# Side-chain choices for a minibinder against a methyltransferase

The target is a type 12 methyltransferase from Corallococcus, possibly just one domain of it. Its site spans helices, loops and a short stretch of strand, mixing charged, polar and nonpolar side chains.

Target sequence: MSTGPVAPRFRWAMEVLSVAPDARVLEVGCGHGIALGLVAARPGDGCILGIDRSEKMITQALRRNADAVHAGRVLARTGTLADVDLGREPFDVAFAINVSLFAEDDARVELARLREHLRPGGALYLFHEAPVAAHAKRFATMAARNLESQGFSVRTVPATPSRACVVGQAPG

Starting binder, 72 residues in two helices: MSRRERRRREAERIRRELRRLKRRFARLFNRVERRMERRGSRSTPREERRLEREYNRERDDLEERLEEVLAQ

None of these binders has been made or assayed, so all structures and binding effects are predictions. Each round alters the parent, the best design so far.

## 1. Glu48Lys+Tyr55Ala+Arg59Tyr

Problem: Binder Glu48 hydrogen-bonds to target His135 and forms a salt bridge with target Arg138. Binder Tyr55 rests on target Pro131, and binder Arg59 lies against the target's like-charged Arg9. What does replacing all three do?

Solution: The modelled interaction gets much weaker, and the parent stays. No reliable pose emerges. Placing lysine near Arg138 plausibly turns attraction into repulsion, though the other substitutions may contribute.

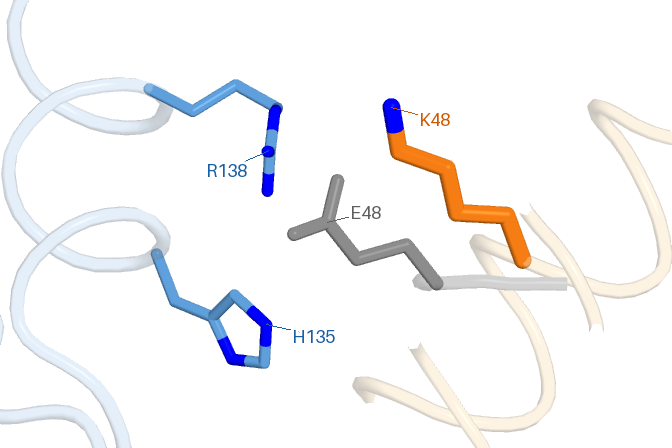
Glu48Lys beside target His135 and Arg138, with the old side chain gray, the new one orange and target residues blue. In every panel, a dashed line is a polar contact in that particular model; the text counts only contacts that most of the models share.

## 2. Glu63Gln

Problem: Glu63, on the binder's second helix, forms a salt bridge with target Arg9. How does a neutral amide compare?

Solution: It is predicted to destabilize the complex greatly and is dropped. The binder's placement becomes uncertain. Glutamine is about the size of glutamate, so the missing charge is the likely cause.

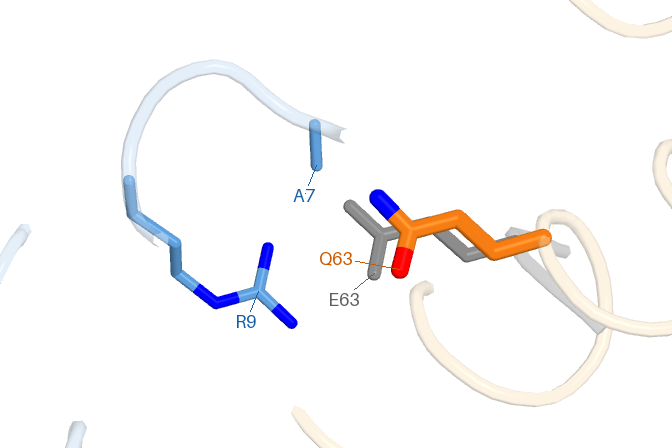
Glu63Gln with target Ala7 and Arg9.

## 3. Phe25His+Thr44Ser+Arg53Leu

Problem: Binder Phe25 and Arg53 have no consistent target partner, while Thr44, in the binder's loop, grazes target Arg138. What follows from changing them?

Solution: This variant is less likely to bind, by the model, and is discarded. It has no dependable pose, and the parent's contacts do not explain why.

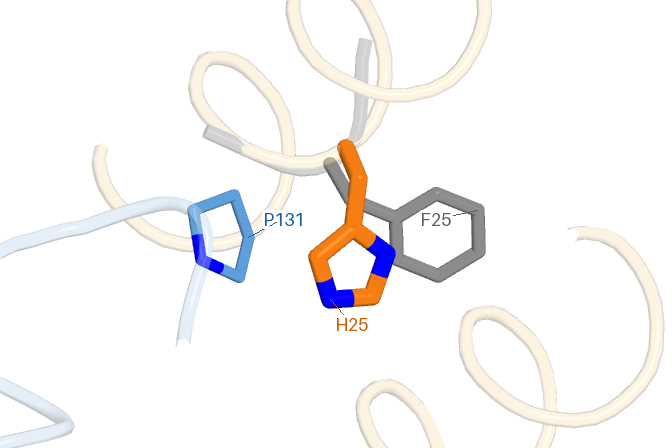
Phe25His with target Pro131.

## 4. Glu33Asp

Problem: Glu33, on the binder's first helix, leans on target Ala134. What happens with a shorter acid?

Solution: Predicted binding hardly changes, so the parent stays. Asp33 hydrogen-bonds to target His135 and pairs with target Arg138. Losses may offset this: binder Asn30 and Met36 stop packing against the target, and binder Glu52 loses its hydrogen bond to His135.

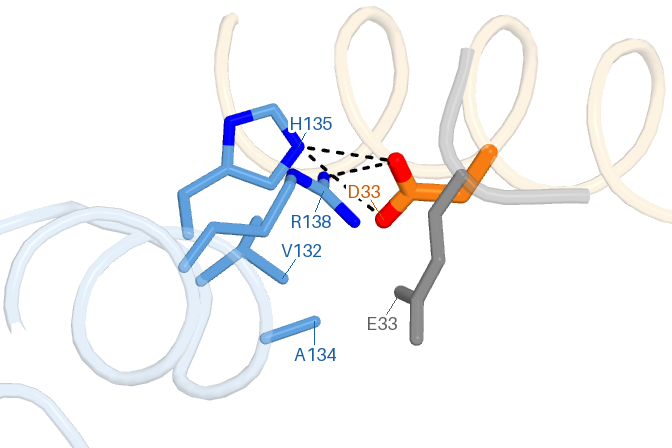
Glu33Asp with target Val132, Ala134, His135 and Arg138.

## 5. Glu52Arg

Problem: Binder Glu52 hydrogen-bonds to target His128 and His135. How does arginine fare here?

Solution: The substitution is expected to hurt and is not kept. The model cannot place the binder reliably. Arginine's length, its positive charge or both may suit the space by these histidines poorly.

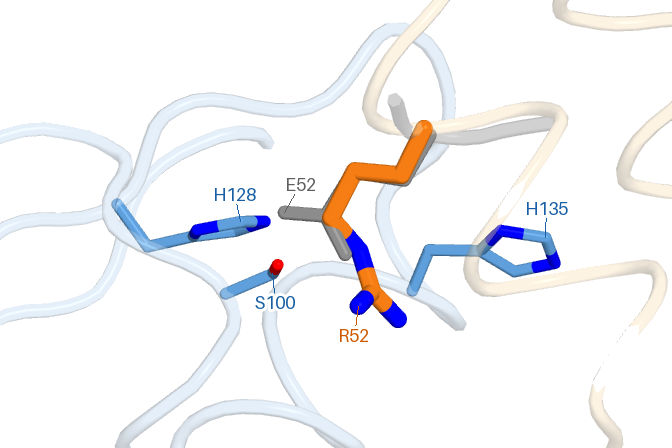
Glu52Arg with target Ser100, His128 and His135.

## 6. Tyr55Phe+Glu63Gln+Leu70Ile

Problem: Binder Tyr55, Glu63 and Leu70 meet target Pro131, Arg9 and Pro5, respectively. What comes of giving each a similarly sized replacement?

Solution: The set is predicted to impair binding severely, leaving the parent in place. No trustworthy pose results. Glu63Gln behaves similarly alone, so losing its salt bridge could be explanation enough.

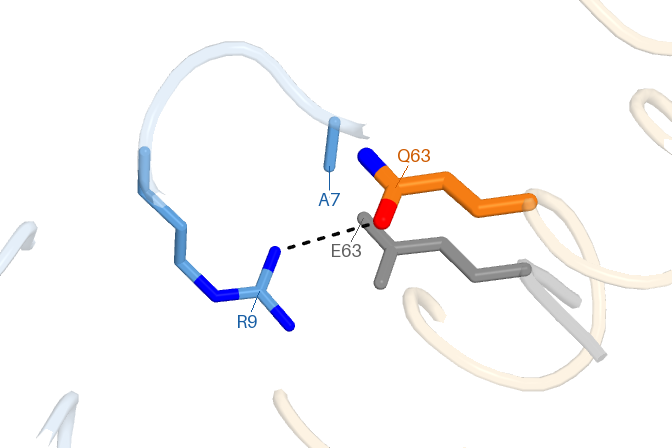
Glu63Gln near target Ala7 and Arg9.

## 7. Glu33Ile+Arg49Tyr+Glu64Phe

Problem: Binder Glu33 touches target Ala134, binder Arg49 lies against target Glu104, and binder Glu64 hydrogen-bonds to target Gln60. What do uncharged replacements do?

Solution: Together they are predicted to stabilize the complex greatly, and this design becomes the parent. Ile33 keeps the Ala134 contact. Tyr49 lies against target Ala103 and Glu104, hydrogen-bonding to the Ala103 backbone, while Phe64 covers target His32 and Gln60. Binder Asn56 also gains a hydrogen bond to the backbone of target Asn98. Burying more nonpolar surface probably contributes, but no single substitution can be credited.

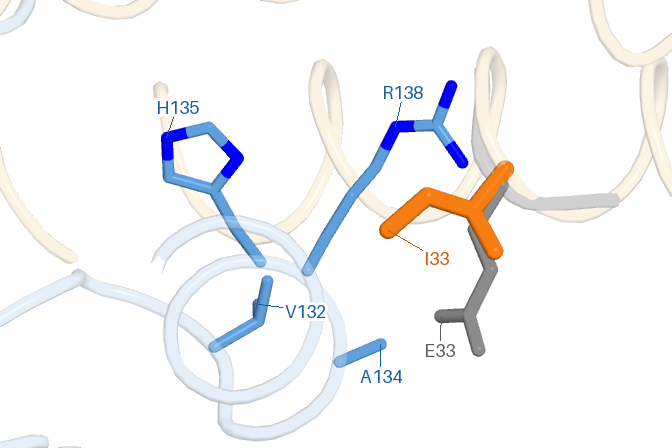
Glu33Ile with target Val132, Ala134, His135 and Arg138.

## 8. Asn30Gly+Tyr55Leu+Glu67Asp

Problem: Binder Asn30 brushes target Val132, binder Tyr55 sits on target Pro131, and binder Glu67 pairs with target Arg64. Does shrinking them matter?

Solution: The modelled interaction is about as strong, and the parent stays. Gly30 has no steady partner, but Leu55 and Asp67 preserve the packing and the salt bridge, which may be all those positions require.

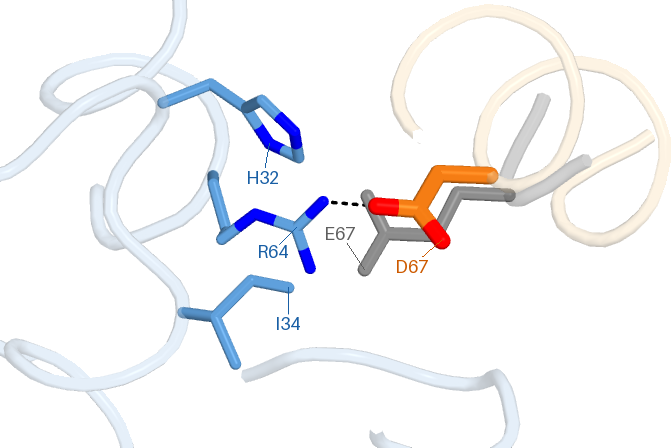
Glu67Asp with target His32, Ile34 and Arg64.

## 9. Glu52Ser

Problem: Binder Glu52 now sits against target Ser100, His128 and His135, hydrogen-bonding to both histidines. How does serine compare?

Solution: Serine is predicted to improve binding and is carried forward. It hydrogen-bonds to Ser100 and His135. Binder Asn56 adds a hydrogen bond to target Asn98, although binder Leu70 leaves target Pro5. A small hydroxyl group may satisfy this polar spot without the cost of burying a charge.

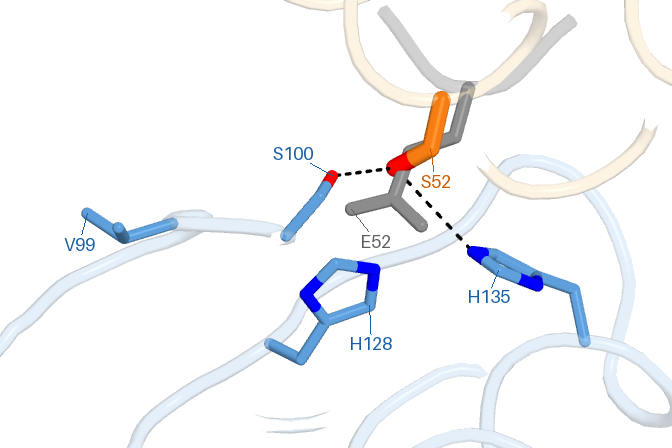
Glu52Ser with target Val99, Ser100, His128 and His135.

## 10. Asn56Thr

Problem: Binder Asn56 hydrogen-bonds to both the backbone and side chain of target Asn98. What does threonine do there?

Solution: The variant is about as likely to bind, by the model, and the parent stays. Thr56 only skims Asn98, suggesting that those hydrogen bonds add little net stability.

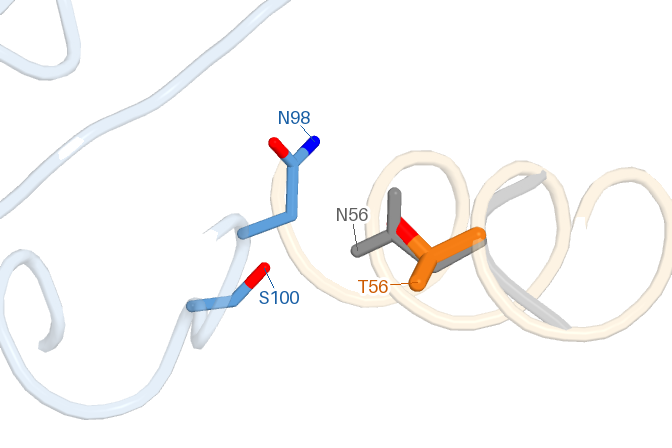
Asn56Thr with target Asn98 and Ser100.

## 11. Met36Ile

Problem: Binder Met36 makes only glancing contact with target Arg138. What is the effect of a branched side chain?

Solution: It is expected neither to help nor to hurt, so methionine remains. Ile36 settles against Arg138, apparently to little benefit.

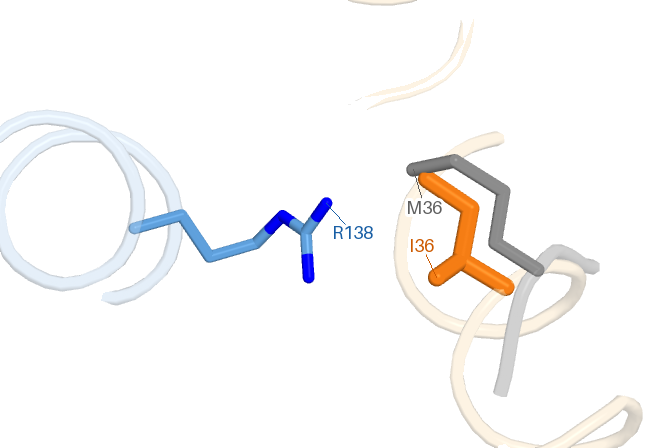
Met36Ile with target Arg138.

## 12. Tyr49Trp

Problem: Binder Tyr49 contacts target Ala103 and Glu104, with a hydrogen bond to the Ala103 backbone. How does a larger ring system fare?

Solution: Predicted binding stays level, and tyrosine is retained. Trp49 also reaches target His135, Phe139 and Met142 but lacks the hydrogen bond, so gain and loss may cancel.

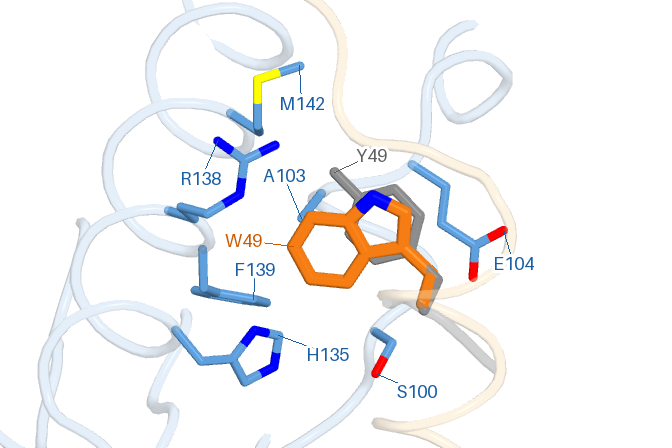
Tyr49Trp with target Ala103, Glu104, His135, Phe139 and Met142.

## 13. Arg15Gln+Ser52Tyr+Asn56His

Problem: Binder Arg15 has no regular target contact. Binder Ser52 hydrogen-bonds to target Ser100 and His135, and binder Asn56 to target Asn98. What does this combination do?

Solution: The modelled interaction gets weaker, so the parent stays. Tyr52 trades serine's hydrogen bonds for ones to Asn98 and the backbone of target Glu129. His56 touches Asn98 without hydrogen bonding, and Gln15 remains unengaged. As with arginine, bulk at position 52 may be unwelcome despite the added contacts, though this round does not isolate it.

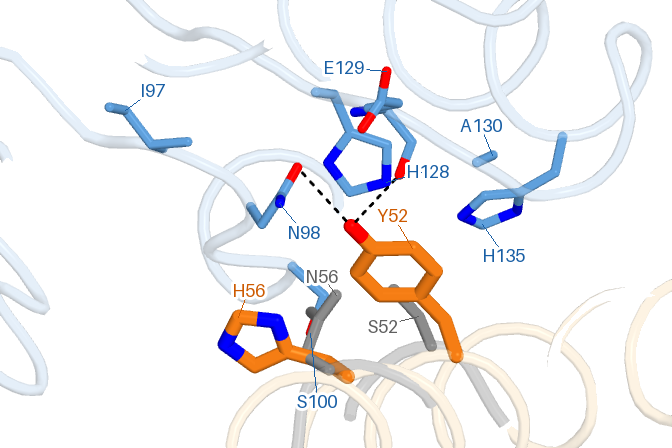
Ser52Tyr+Asn56His with target Asn98, Ser100, His128, Glu129 and His135.

## 14. Asn30Thr+Asn56Thr+Arg59Gln

Problem: Binder Asn30 grazes target Val132, binder Asn56 bonds to target Asn98, and binder Arg59 lies beside target Arg9. How do these polar replacements compare?

Solution: Little changes in predicted binding, and none is kept. All three touch the target only lightly, and binder Ser52 loses its hydrogen bond to target Ser100. Relief of the repulsion between arginines may balance the lost contacts.

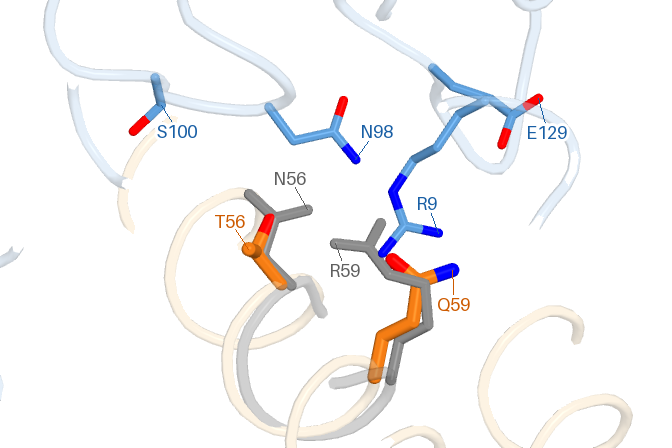
Asn56Thr+Arg59Gln with target Arg9, Asn98, Ser100 and Glu129.

## 15. Phe29Tyr+Pro45Tyr+Arg53Phe

Problem: Binder Phe29 covers target Pro131, Val132 and His135. Pro45, in the binder's loop, brushes target Asp105 and Arg138, and binder Arg53 now forms a salt bridge with target Glu104. What do these aromatic substitutions do?

Solution: They are predicted to destabilize the complex sharply and are dropped. Tyr29 shifts from Pro131 to target Ala134, while binder Ile33 loses its packing on target Ala134, His135 and Arg138. Tyr45 hydrogen-bonds to the target backbone at Ala103 and Glu104, but Phe53 cannot keep the salt bridge. The losses probably outweigh the gains, with no single substitution clearly responsible.

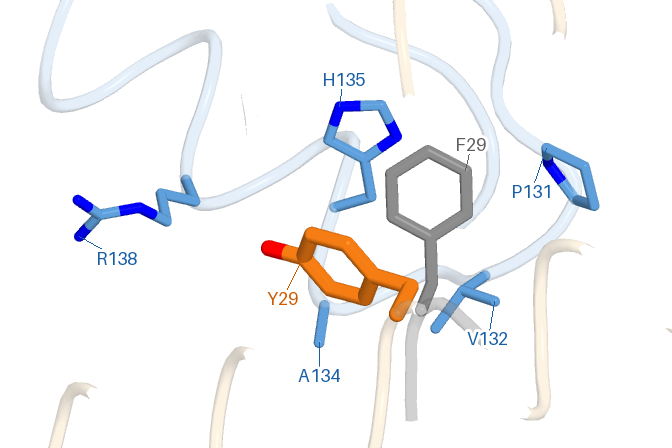
Phe29Tyr with target Pro131, Val132, Ala134, His135 and Arg138.

## 16. Phe29Leu

Problem: Binder Phe29 lies across target Pro131, Val132 and His135. What happens with leucine in its place?

Solution: The modelled interaction is essentially unchanged, and the parent stays. Leu29 holds Pro131 and His135 while binder Asn30 takes up Val132, suggesting that nonpolar packing suffices without a ring.

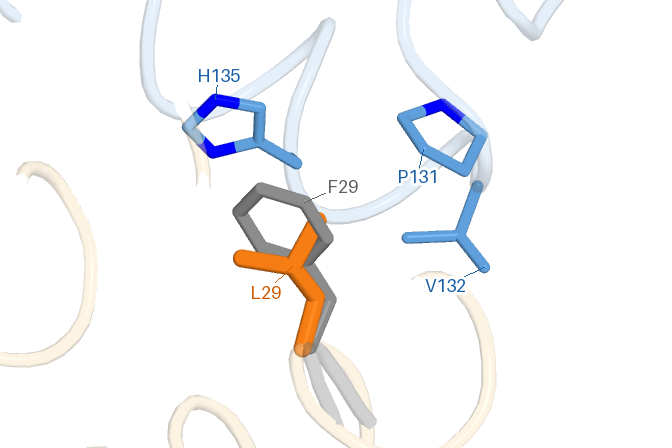
Phe29Leu with target Pro131, Val132 and His135.

## What this target wants

The best design comes from round 9 and carries Glu33Ile+Arg49Tyr+Glu52Ser+Glu64Phe. By the model, it is far more likely to bind than the start, and its interface is predicted with confidence.

Final sequence: MSRRERRRREAERIRRELRRLKRRFARLFNRVIRRMERRGSRSTPREEYRLSREYNRERDDLEFRLEEVLAQ

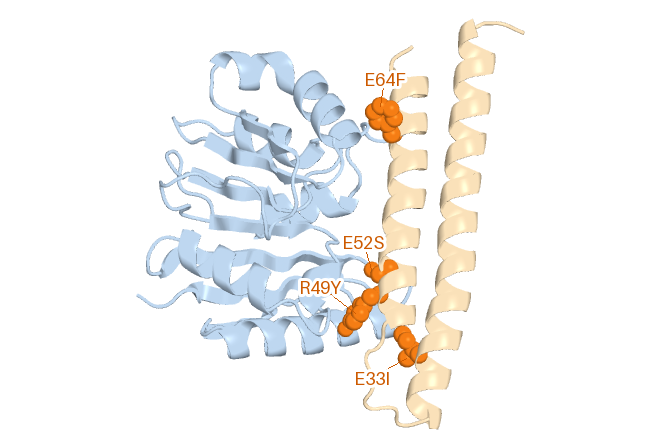
The final complex, with the target pale blue, the binder pale orange and side chains that differ from the start as orange spheres.

The predictions favor acids facing the target's arginines: binder Glu63 and Asp60 at Arg9, Glu48 at Arg138, and either acid at position 67 for Arg64. The evidence is clearest for Glu63. They also favor a small polar residue at binder position 52 and, as a group, Ile33, an aromatic at 49 and Phe64. Binder positions 29 and 55 supply nonpolar packing on target Pro131, where leucine also serves, while positions 30, 36 and 56 tolerate some change.

The predictions disfavor neutralizing binder Glu63 or placing arginine at 52. Judging only from combined substitutions, they also caution against tyrosine at 52, a positive charge at 48, and changes that pull Ile33 off the target or make position 53 nonpolar.